Side chains at the interface of a minibinder and SsrA-binding protein

Our target is SsrA-binding protein from the Terrabacteria group: MKSNSKKQIVSSNRRARFNYEISESIEAGILLRGSEIKSIRDGKINISEGYVQIRKNGAWLHNVHIAPYQPGGINGQHKPLRVRKLLLNKKEQKKILLAMSKENLTIIPTSVYLKTRLAKVEIALAKGKKNVDKRNTIKKRESDRDINRSLKNRQ

We start from this minibinder of 91 residues: SPLYEEVTVEAVVPPEEVEEKREIVREIVRDLRRRYGEGGVFTVEVEATRLPDGRIRFTIRLRKRDDIEDLVLTLEDLREVGEFILEFLRN

This is the structural model for those sequences.
């Protein structure tokens, strides 16, 4: 592609490759509040529990924690776990929907980076690994229903 | 001509910051056009006007076609994109 544009990795979901078979990745933009982009520049973003939902009106990034930006004061603060719209074009969305129609796939964020001055997220089509012990998976479901991070950060 | 829904944002930039801010605007506009510009569904127009005191006023017009259902971008999304651009221009 073009020369390696300057990108600064801010956050990576390294566990994704242990839990999922990753087949395809797509770069997306993120519609952010001013306070959110500032927190991302400080590295205060956690994508480890994130997932993407494709709806008729677009792609939505869930369970991504962006810390409040303290120098911004009370005004202009964002909710840390706000659901955020991803910038994907129709061609990219159709490609994802087609892949999901053929397989049971989950869409997860694998990295967040700054490209030039814009935050980008790499999202990936992911399939659960077949050799994962189902008994261990069931135990994780009980833990996942209680998203303590979301409750602690909502205030 | 097709009908459009439009959001306009404006910011005034001091002379010493014009080149940096112009590059930032160009990067944002290029990304938006790449992602949404296909088929003329979404357009971004940028106007830069020199004020008498030497400052530059950037006017950015975000338009989407109103005669085609486009569930990817809503008017609210255009407003959020406009505010996103303003953040870079004013800070």
């Amino acid at each position: 592609m073009k020369s390696n544009s300057k990108k600064q990795i801010v956050s990576s979901n390294r566990r994704a490759r242990f839990n999922y078979e990753i087949s395809e990745s797509i770069e997306a933009g993120i519609l952010l509040r001013g306070s959110e982009i500032k927190s991302i520049r400080d590295g205060k973003i956690n994508i480890s529990e994130g997932y993407v939902q494709i709806r008729k009106n677009g792609a939505w990034l869930h369970n991504v924690h962006i810390a409040p930006y303290q120098p911004g004061g009370i005004n202009g603060q964002h909710k840390p776990l706000r659901v955020r719209k991803l910038l994907l074009n129709k061609k990219e969305q159709k490609k994802i929907l087609l892949a999901m129609s053929k397989e049971n796939l989950t869409i997860i964020p694998t990295s967040v980076y700054l490209k030039t001055r814009l935050a980008k997220v790499e999202i990936a089509l992911a399939k659960g690994k077949k050799n994962v012990d189902k008994r261990n998976t069931i135990k994780k479901r009980e833990s996942d229903r209680d998203i303590n991070r979301s409750l602690k950060n909502r205030q | 001509s097709p009908l459009y829904e439009e959001v306009t944002v404006e910011a005034v930039v001091p002379p010493e910051e014009v080149e940096e801010k112009r590059e930032i605007v160009r990067e944002i506009v290029r990304d938006l056009r790449r992602r949404y510009g296909e088929g003329g569904v979404f357009t971004v127009e940028v106007e830069a006007t020199r004020l008498p005191d030497g400052r530059i006023r950037f006017t950015i017009r975000l338009r989407k076609r109103d005669d085609i259902e486009d569930l990817v971008l809503t008017l609210e999304d255009l407003r959020e994109v406009g505010e996103f651009i303003l953040e870079f221009l004013r800070n």

The site combines hydrophobic target residues, including Leu31, Leu87 and Leu118, with many basic ones, such as Lys56, Lys85, Arg117 and Lys120. The binder meets it with two helices and a loop. All the structures and outcomes we will discuss are a structural model's predictions, plausible but untested by experiment. Each step mutates the best design so far, which we call the template.

We begin with p.Phe84Trp, in the binder's second helix, and it comes out behind in the prediction. Phe84 rests against the target's Leu118. Tryptophan offers a larger ring and a hydrogen bond donor, but this variant cannot be placed reliably on the target, so we have no new contacts to explain the result. We keep the starting design.

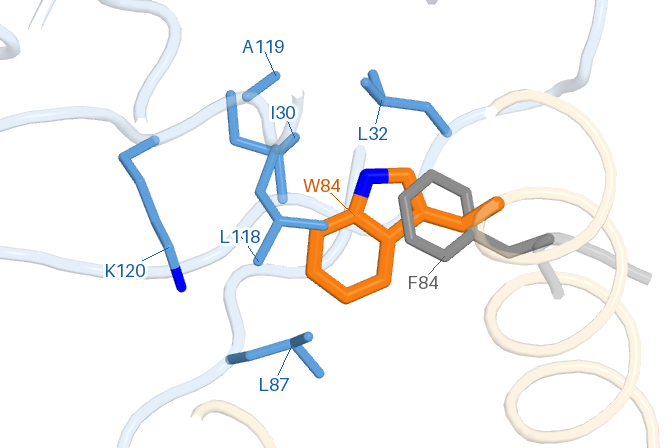
Here is p.Phe84Trp near the target's Leu32, Leu87 and Leu118, with the old side chain gray, the new one orange and target residues blue. Each close-up shows one of several predicted models, with close polar atoms joined by dashes; the description keeps to bonds found in a majority of the models.

The next step pairs p.Glu20Arg with p.Leu71Glu and is computed to be unfavorable. Glu20, in the binder's first helix, forms a salt bridge with the target's Arg117, while Leu71, in the binder's loop, has no stable partner. The variant's position is uncertain. Putting one arginine opposite another is a plausible cost, though we cannot separate the two mutations.

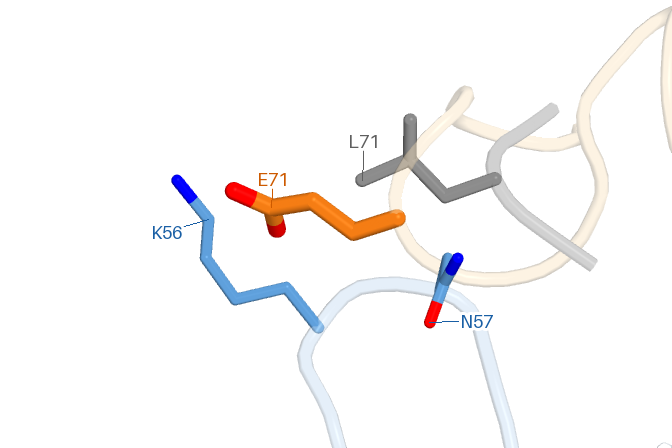
The loop mutation p.Leu71Glu appears with the target's Lys56 and Asn57.

With p.Phe88Tyr, the prediction comes out about level. In the second helix, Phe88 lies against the target's Arg117 and Leu118. Tyrosine preserves that packing and adds hydrogen bonds to the target backbone at Arg117 and Ala119. Meanwhile, binder Arg34 loses its salt bridge to target Glu27, so gain and loss may cancel. The template is unchanged.

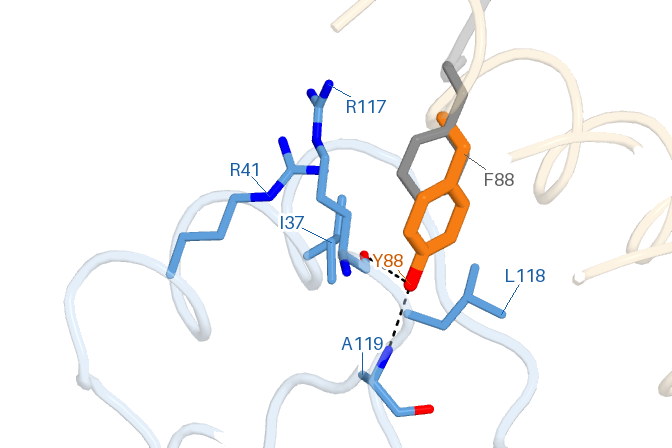
We see p.Phe88Tyr beside the target's Arg117, Leu118 and Ala119.

In the loop, p.Leu73Trp falls behind in the prediction. Leu73 only grazes the target's Lys85, and no dependable arrangement emerges for the tryptophan variant. The loop may accommodate such a bulky ring poorly, but the contacts leave the cause open.

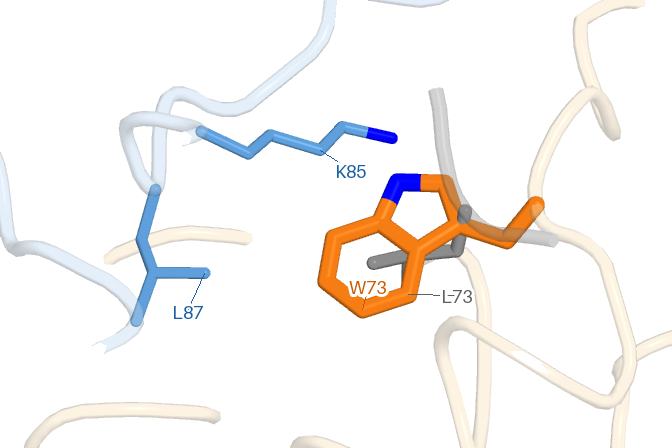
The p.Leu73Trp variant is laid onto the template's pose, near the target's Lys85 and Leu87.

Now we combine p.Arg35Lys and p.Asp77Phe, and the computed effect is unfavorable. From the first helix, Arg35 forms a salt bridge with target Glu27, hydrogen bonds to the target backbone at Glu27 and Leu87, and packs against target Ala28 and Leu87. Asp77, in the second helix, pairs with target Lys85. Lysine keeps arginine's charge but lacks its broad, flat array of donors, which could unravel that network. With two mutations and no trustworthy complex, this remains an inference.

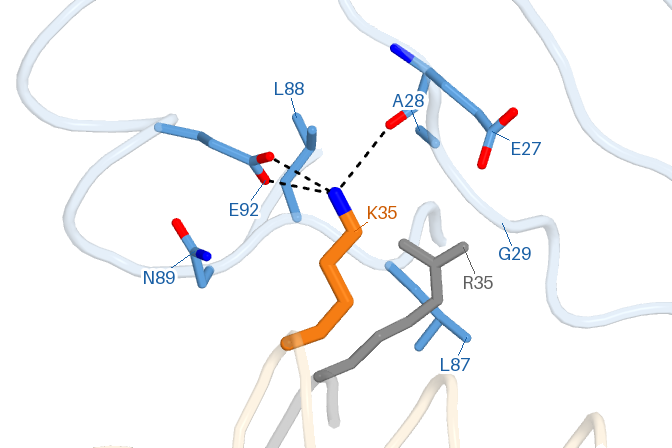
Around p.Arg35Lys are the target's Glu27, Ala28, Leu87 and Glu92.

Taken together, p.Leu71Asp and p.Phe88Tyr come out ahead in the prediction. Where Leu71 has no lasting contact, Asp71 reaches the target's Lys56 and forms a salt bridge. Tyr88 now packs against target Ile37 and Leu118, in place of Arg117 and Leu118. Binder Glu27 also picks up target Leu118, while binder Ile24 and Arg34 lose their contacts with target Arg117 and Glu27, respectively.

Since the tyrosine alone makes little difference, the aspartate probably supplies the gain, perhaps in concert with it. The earlier glutamate at position 71 offers the same charge, but its longer reach or the accompanying Arg20 may hide any benefit. Both Asp71 and Tyr88 enter the template.

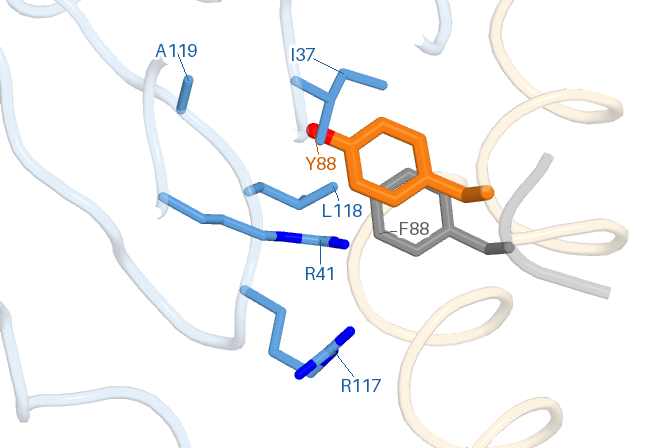
This view shows p.Phe88Tyr with the target's Ile37, Arg117 and Leu118.

On that template, p.Phe84Ile is computed to be unfavorable. Phe84 here leans on the target's Leu31, and the isoleucine variant has no well-defined placement. Isoleucine is also hydrophobic, but it is shorter and branches near the backbone, so it may fail to reach the surface that the ring covers.

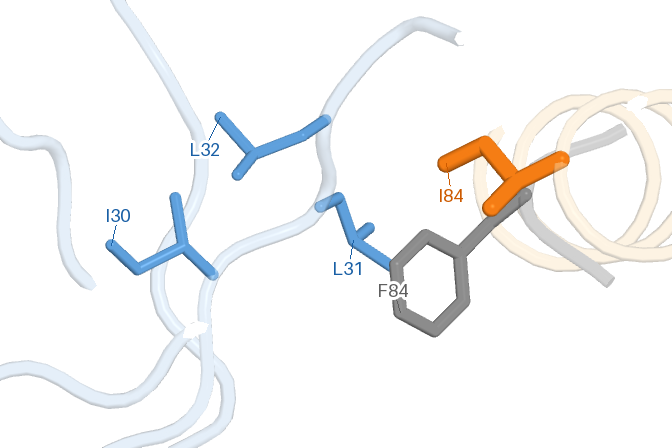
The target's Ile30, Leu31 and Leu32 are drawn around p.Phe84Ile.

Combining p.Asp71Ala with p.Phe84Ile also leaves the design behind in the prediction. Alanine cannot form the salt bridge to target Lys56, and isoleucine removes the ring that meets target Leu31. Either loss could matter, and the modelled complex is too uncertain to say more.

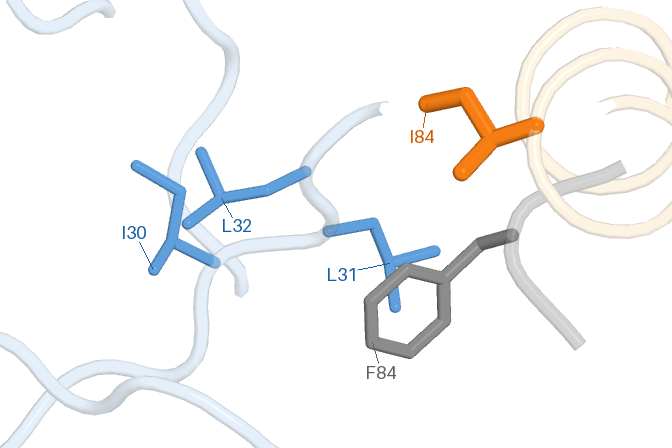
From this pair, p.Phe84Ile is shown with the target's Ile30, Leu31 and Leu32.

Next come p.Glu27Asp and p.Tyr88Lys, which are computed to be strongly unfavorable. The binder's Glu27, in the first helix, lies against target Thr116 and Leu118, and its Tyr88 covers target Ile37 and Leu118. We get no reliable new contacts. Aspartate shortens one side chain, while lysine replaces a ring with a positive charge near target Arg117, so the pair may strip away packing and add repulsion.

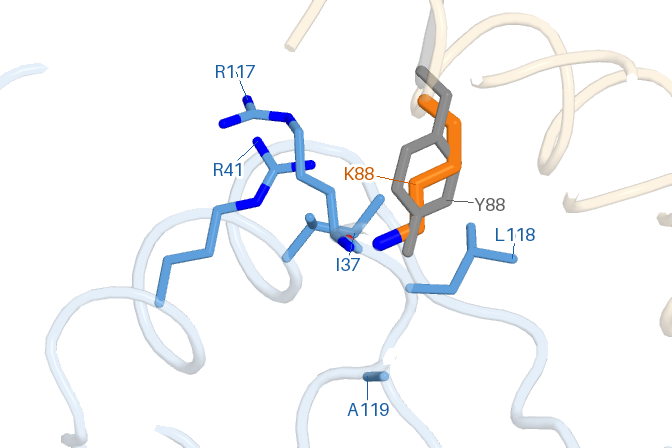
With the variant laid onto the template's pose, p.Tyr88Lys appears near the target's Ile37, Arg117 and Leu118.

Two mutations in the first helix, p.Glu27His and p.Asp31Pro, come out far behind in the prediction. Histidine replaces the glutamate that meets target Thr116 and Leu118, and proline removes a salt bridge to target Lys120. Proline also lacks the backbone hydrogen that a helix uses for its internal bonds. A distorted helix is therefore a reasonable suspect, though the variant's placement is unresolved and neither mutation is tested alone.

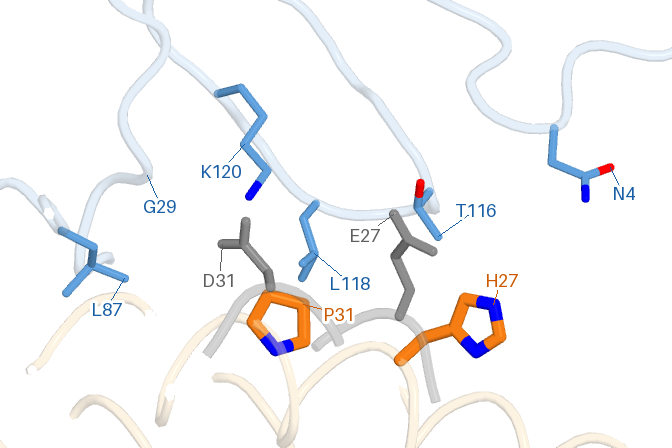
Both p.Glu27His and p.Asp31Pro are shown, with the target's Thr116, Leu118 and Lys120.

For p.Glu20Arg with p.Ile24His, the computed effect is strongly unfavorable. Both positions face the target's Arg117, with Glu20 forming a salt bridge and Ile24 just brushing it. No convincing complex emerges. Both variants carrying Arg20 do poorly, which fits charge repulsion, although each has a second mutation that could contribute.

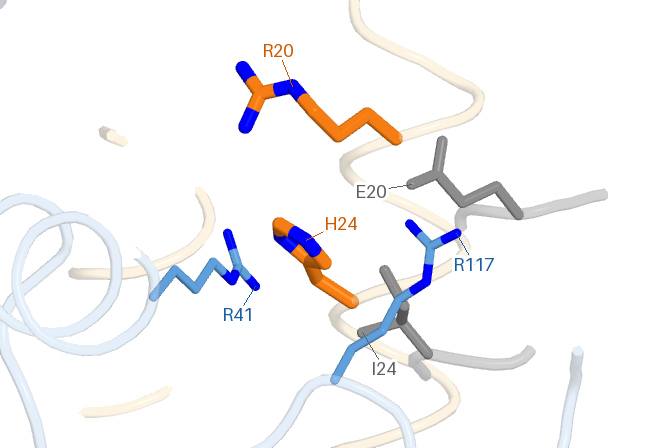
Here p.Glu20Arg and p.Ile24His appear with the target's Arg41 and Arg117.

Back in the second helix, p.Glu87Ala comes out ahead in the prediction. In the template, Glu87 touches the target's Gly34 and hydrogen bonds to its backbone. Alanine gives that up and sits against target Arg33. Elsewhere, binder Arg35 gains packing with target Leu88, binder Glu80 meets target Leu31, and binder Asn91 makes a backbone hydrogen bond to target Arg41. A small residue that favors helices may let this whole face settle more comfortably. We carry Ala87 forward.

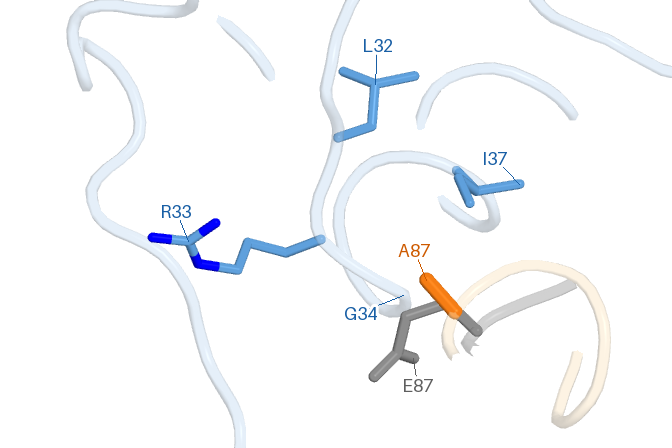
We see p.Glu87Ala next to the target's Arg33, Gly34 and Ile37.

The step p.Phe84Val lands far behind in the prediction. Phe84 still contacts the target's Leu31, whereas the valine variant cannot be positioned with any certainty. As with isoleucine, a short, branched side chain probably cannot stand in for the ring, and valine is also a relatively poor helix former.

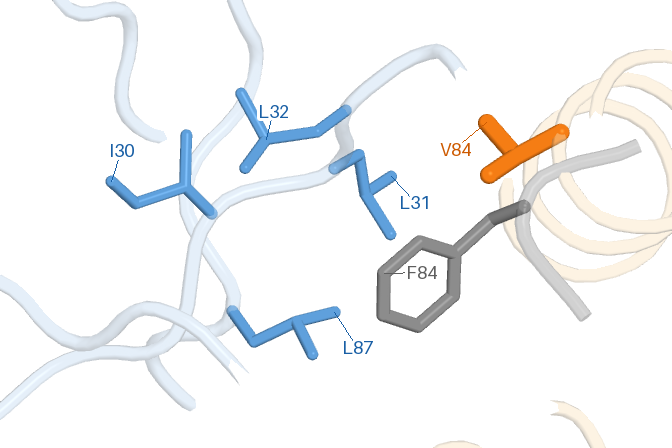
This view places p.Phe84Val among the target's Ile30, Leu31, Leu32 and Leu87.

At the same position, p.Phe84Trp is computed to be strongly favorable. Where phenylalanine meets target Leu31, tryptophan spreads across target Leu31, Leu32 and Leu87 and hydrogen bonds to the backbone of target Ile30. Its broad ring and NH group seem well matched to a hydrophobic patch with an available backbone carbonyl. Binder Arg35 trades packing with target Leu88 for Ala28 and gains a salt bridge to target Glu92, although binder Arg34 now approaches the like charge of target Lys120.

Remember that this very mutation comes out behind on the starting design. The two templates differ by Asp71, Ala87 and Tyr88, so the value of tryptophan appears to depend on one or more of them. Trp84 joins the template.

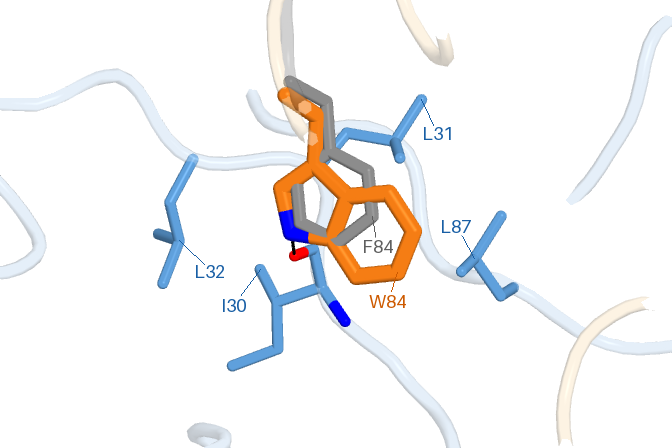
Here p.Phe84Trp is drawn with the target's Ile30, Leu31, Leu32 and Leu87.

We then pair p.Asp66Lys with p.Asp77Phe, and the design moves ahead in the prediction. Binder position 66, in a loop, has no persistent target contact before or after. Phe77 surrenders the aspartate's salt bridge to target Lys85 but still packs against that lysine and adds target Leu87, while binder Glu80 takes over the bridge. Binder Asp70 gains a salt bridge to target Lys90, and binder Val72 shifts from that lysine to target Asn57. The binder's Glu80 and Val81 both lose touch with target Leu31.

Added hydrophobic packing, with the charge pairing preserved nearby, could explain the gain, but neither mutation is isolated. The earlier setback involving Phe77 may reflect the accompanying Lys35 or the different template. We keep both Lys66 and Phe77.

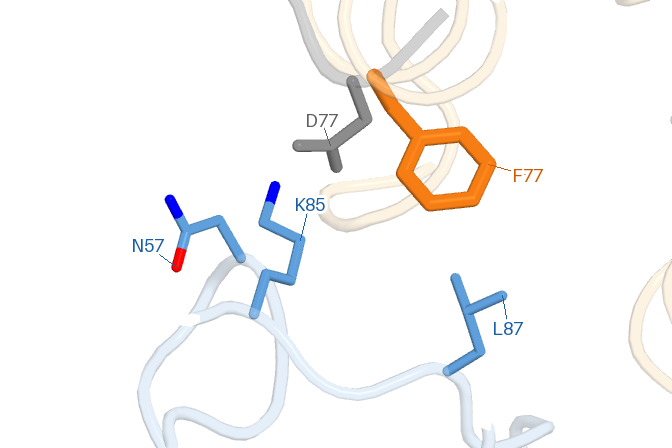
The target's Asn57, Lys85 and Leu87 are shown around p.Asp77Phe.

With p.Tyr36Lys and p.Tyr88Phe, the design comes out far behind in the prediction. In the first helix, Lys36 retains the hydrogen bond to the backbone of target Leu88 but loses the tyrosine's packing against target Leu87 and Leu88. Phe88 still covers target Ile37 and Leu118 but cannot hydrogen bond to the backbone of target Ala119. The binder's Glu20, Ala87 and Asn91 also lose packing with target Arg117, Arg33 and Gly34, respectively. Because phenylalanine and tyrosine at 88 perform alike in the starting design, the lost ring at 36 is the likelier cause, though that comparison may not transfer to this template.

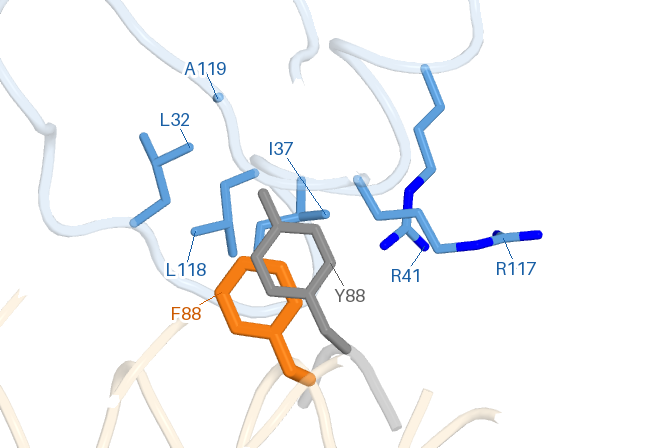
From this pair, p.Tyr88Phe appears with the target's Ile37, Leu118 and Ala119.

The best design of the series therefore carries p.Asp66Lys, p.Leu71Asp, p.Asp77Phe, p.Phe84Trp, p.Glu87Ala and p.Phe88Tyr. It comes out far ahead of the start in the prediction, with a confidently modelled interface, and this is its sequence: SPLYEEVTVEAVVPPEEVEEKREIVREIVRDLRRRYGEGGVFTVEVEATRLPDGRIRFTIRLRKRKDIEDDVLTLEFLREVGEWILAYLRN

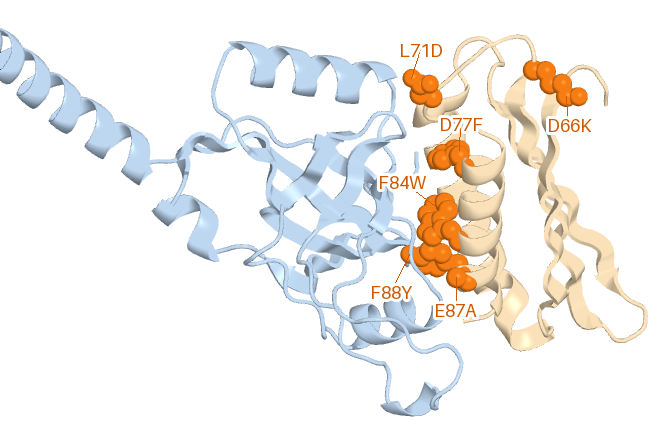
The whole complex has the target in pale blue, the binder in pale orange and the side chains that differ from the start as orange spheres.

So what does this target want? The predictions favor aromatic binder residues over its hydrophobic surface: Trp84 across the target's Leu31, Leu32, Leu87 and Leu118, Tyr36 against its Leu87 and Leu88, and Tyr88 against its Ile37 and Leu118. Each also hydrogen bonds to the target backbone. They favor a small alanine at binder position 87 and accommodate Phe77 beside target Lys85, with the caution that tryptophan at 84 pays off only in a suitable background.

Around those rings, the favored design matches charges. The binder's Glu20, Asp70 and Glu80 pair with the target's Arg117, Lys90 and Lys85, respectively. Binder Glu27 and Asp31 share target Lys120, binder Asp71 lies against target Lys56, and binder Arg35 engages target Glu27 and Glu92.

The predictions disfavor short, branched side chains at binder position 84 and tryptophan at 73. On the less direct evidence of paired mutations, they also argue against arginine at 20, proline within the first helix, and lysine in place of the binder's Arg35, Tyr36 or Tyr88.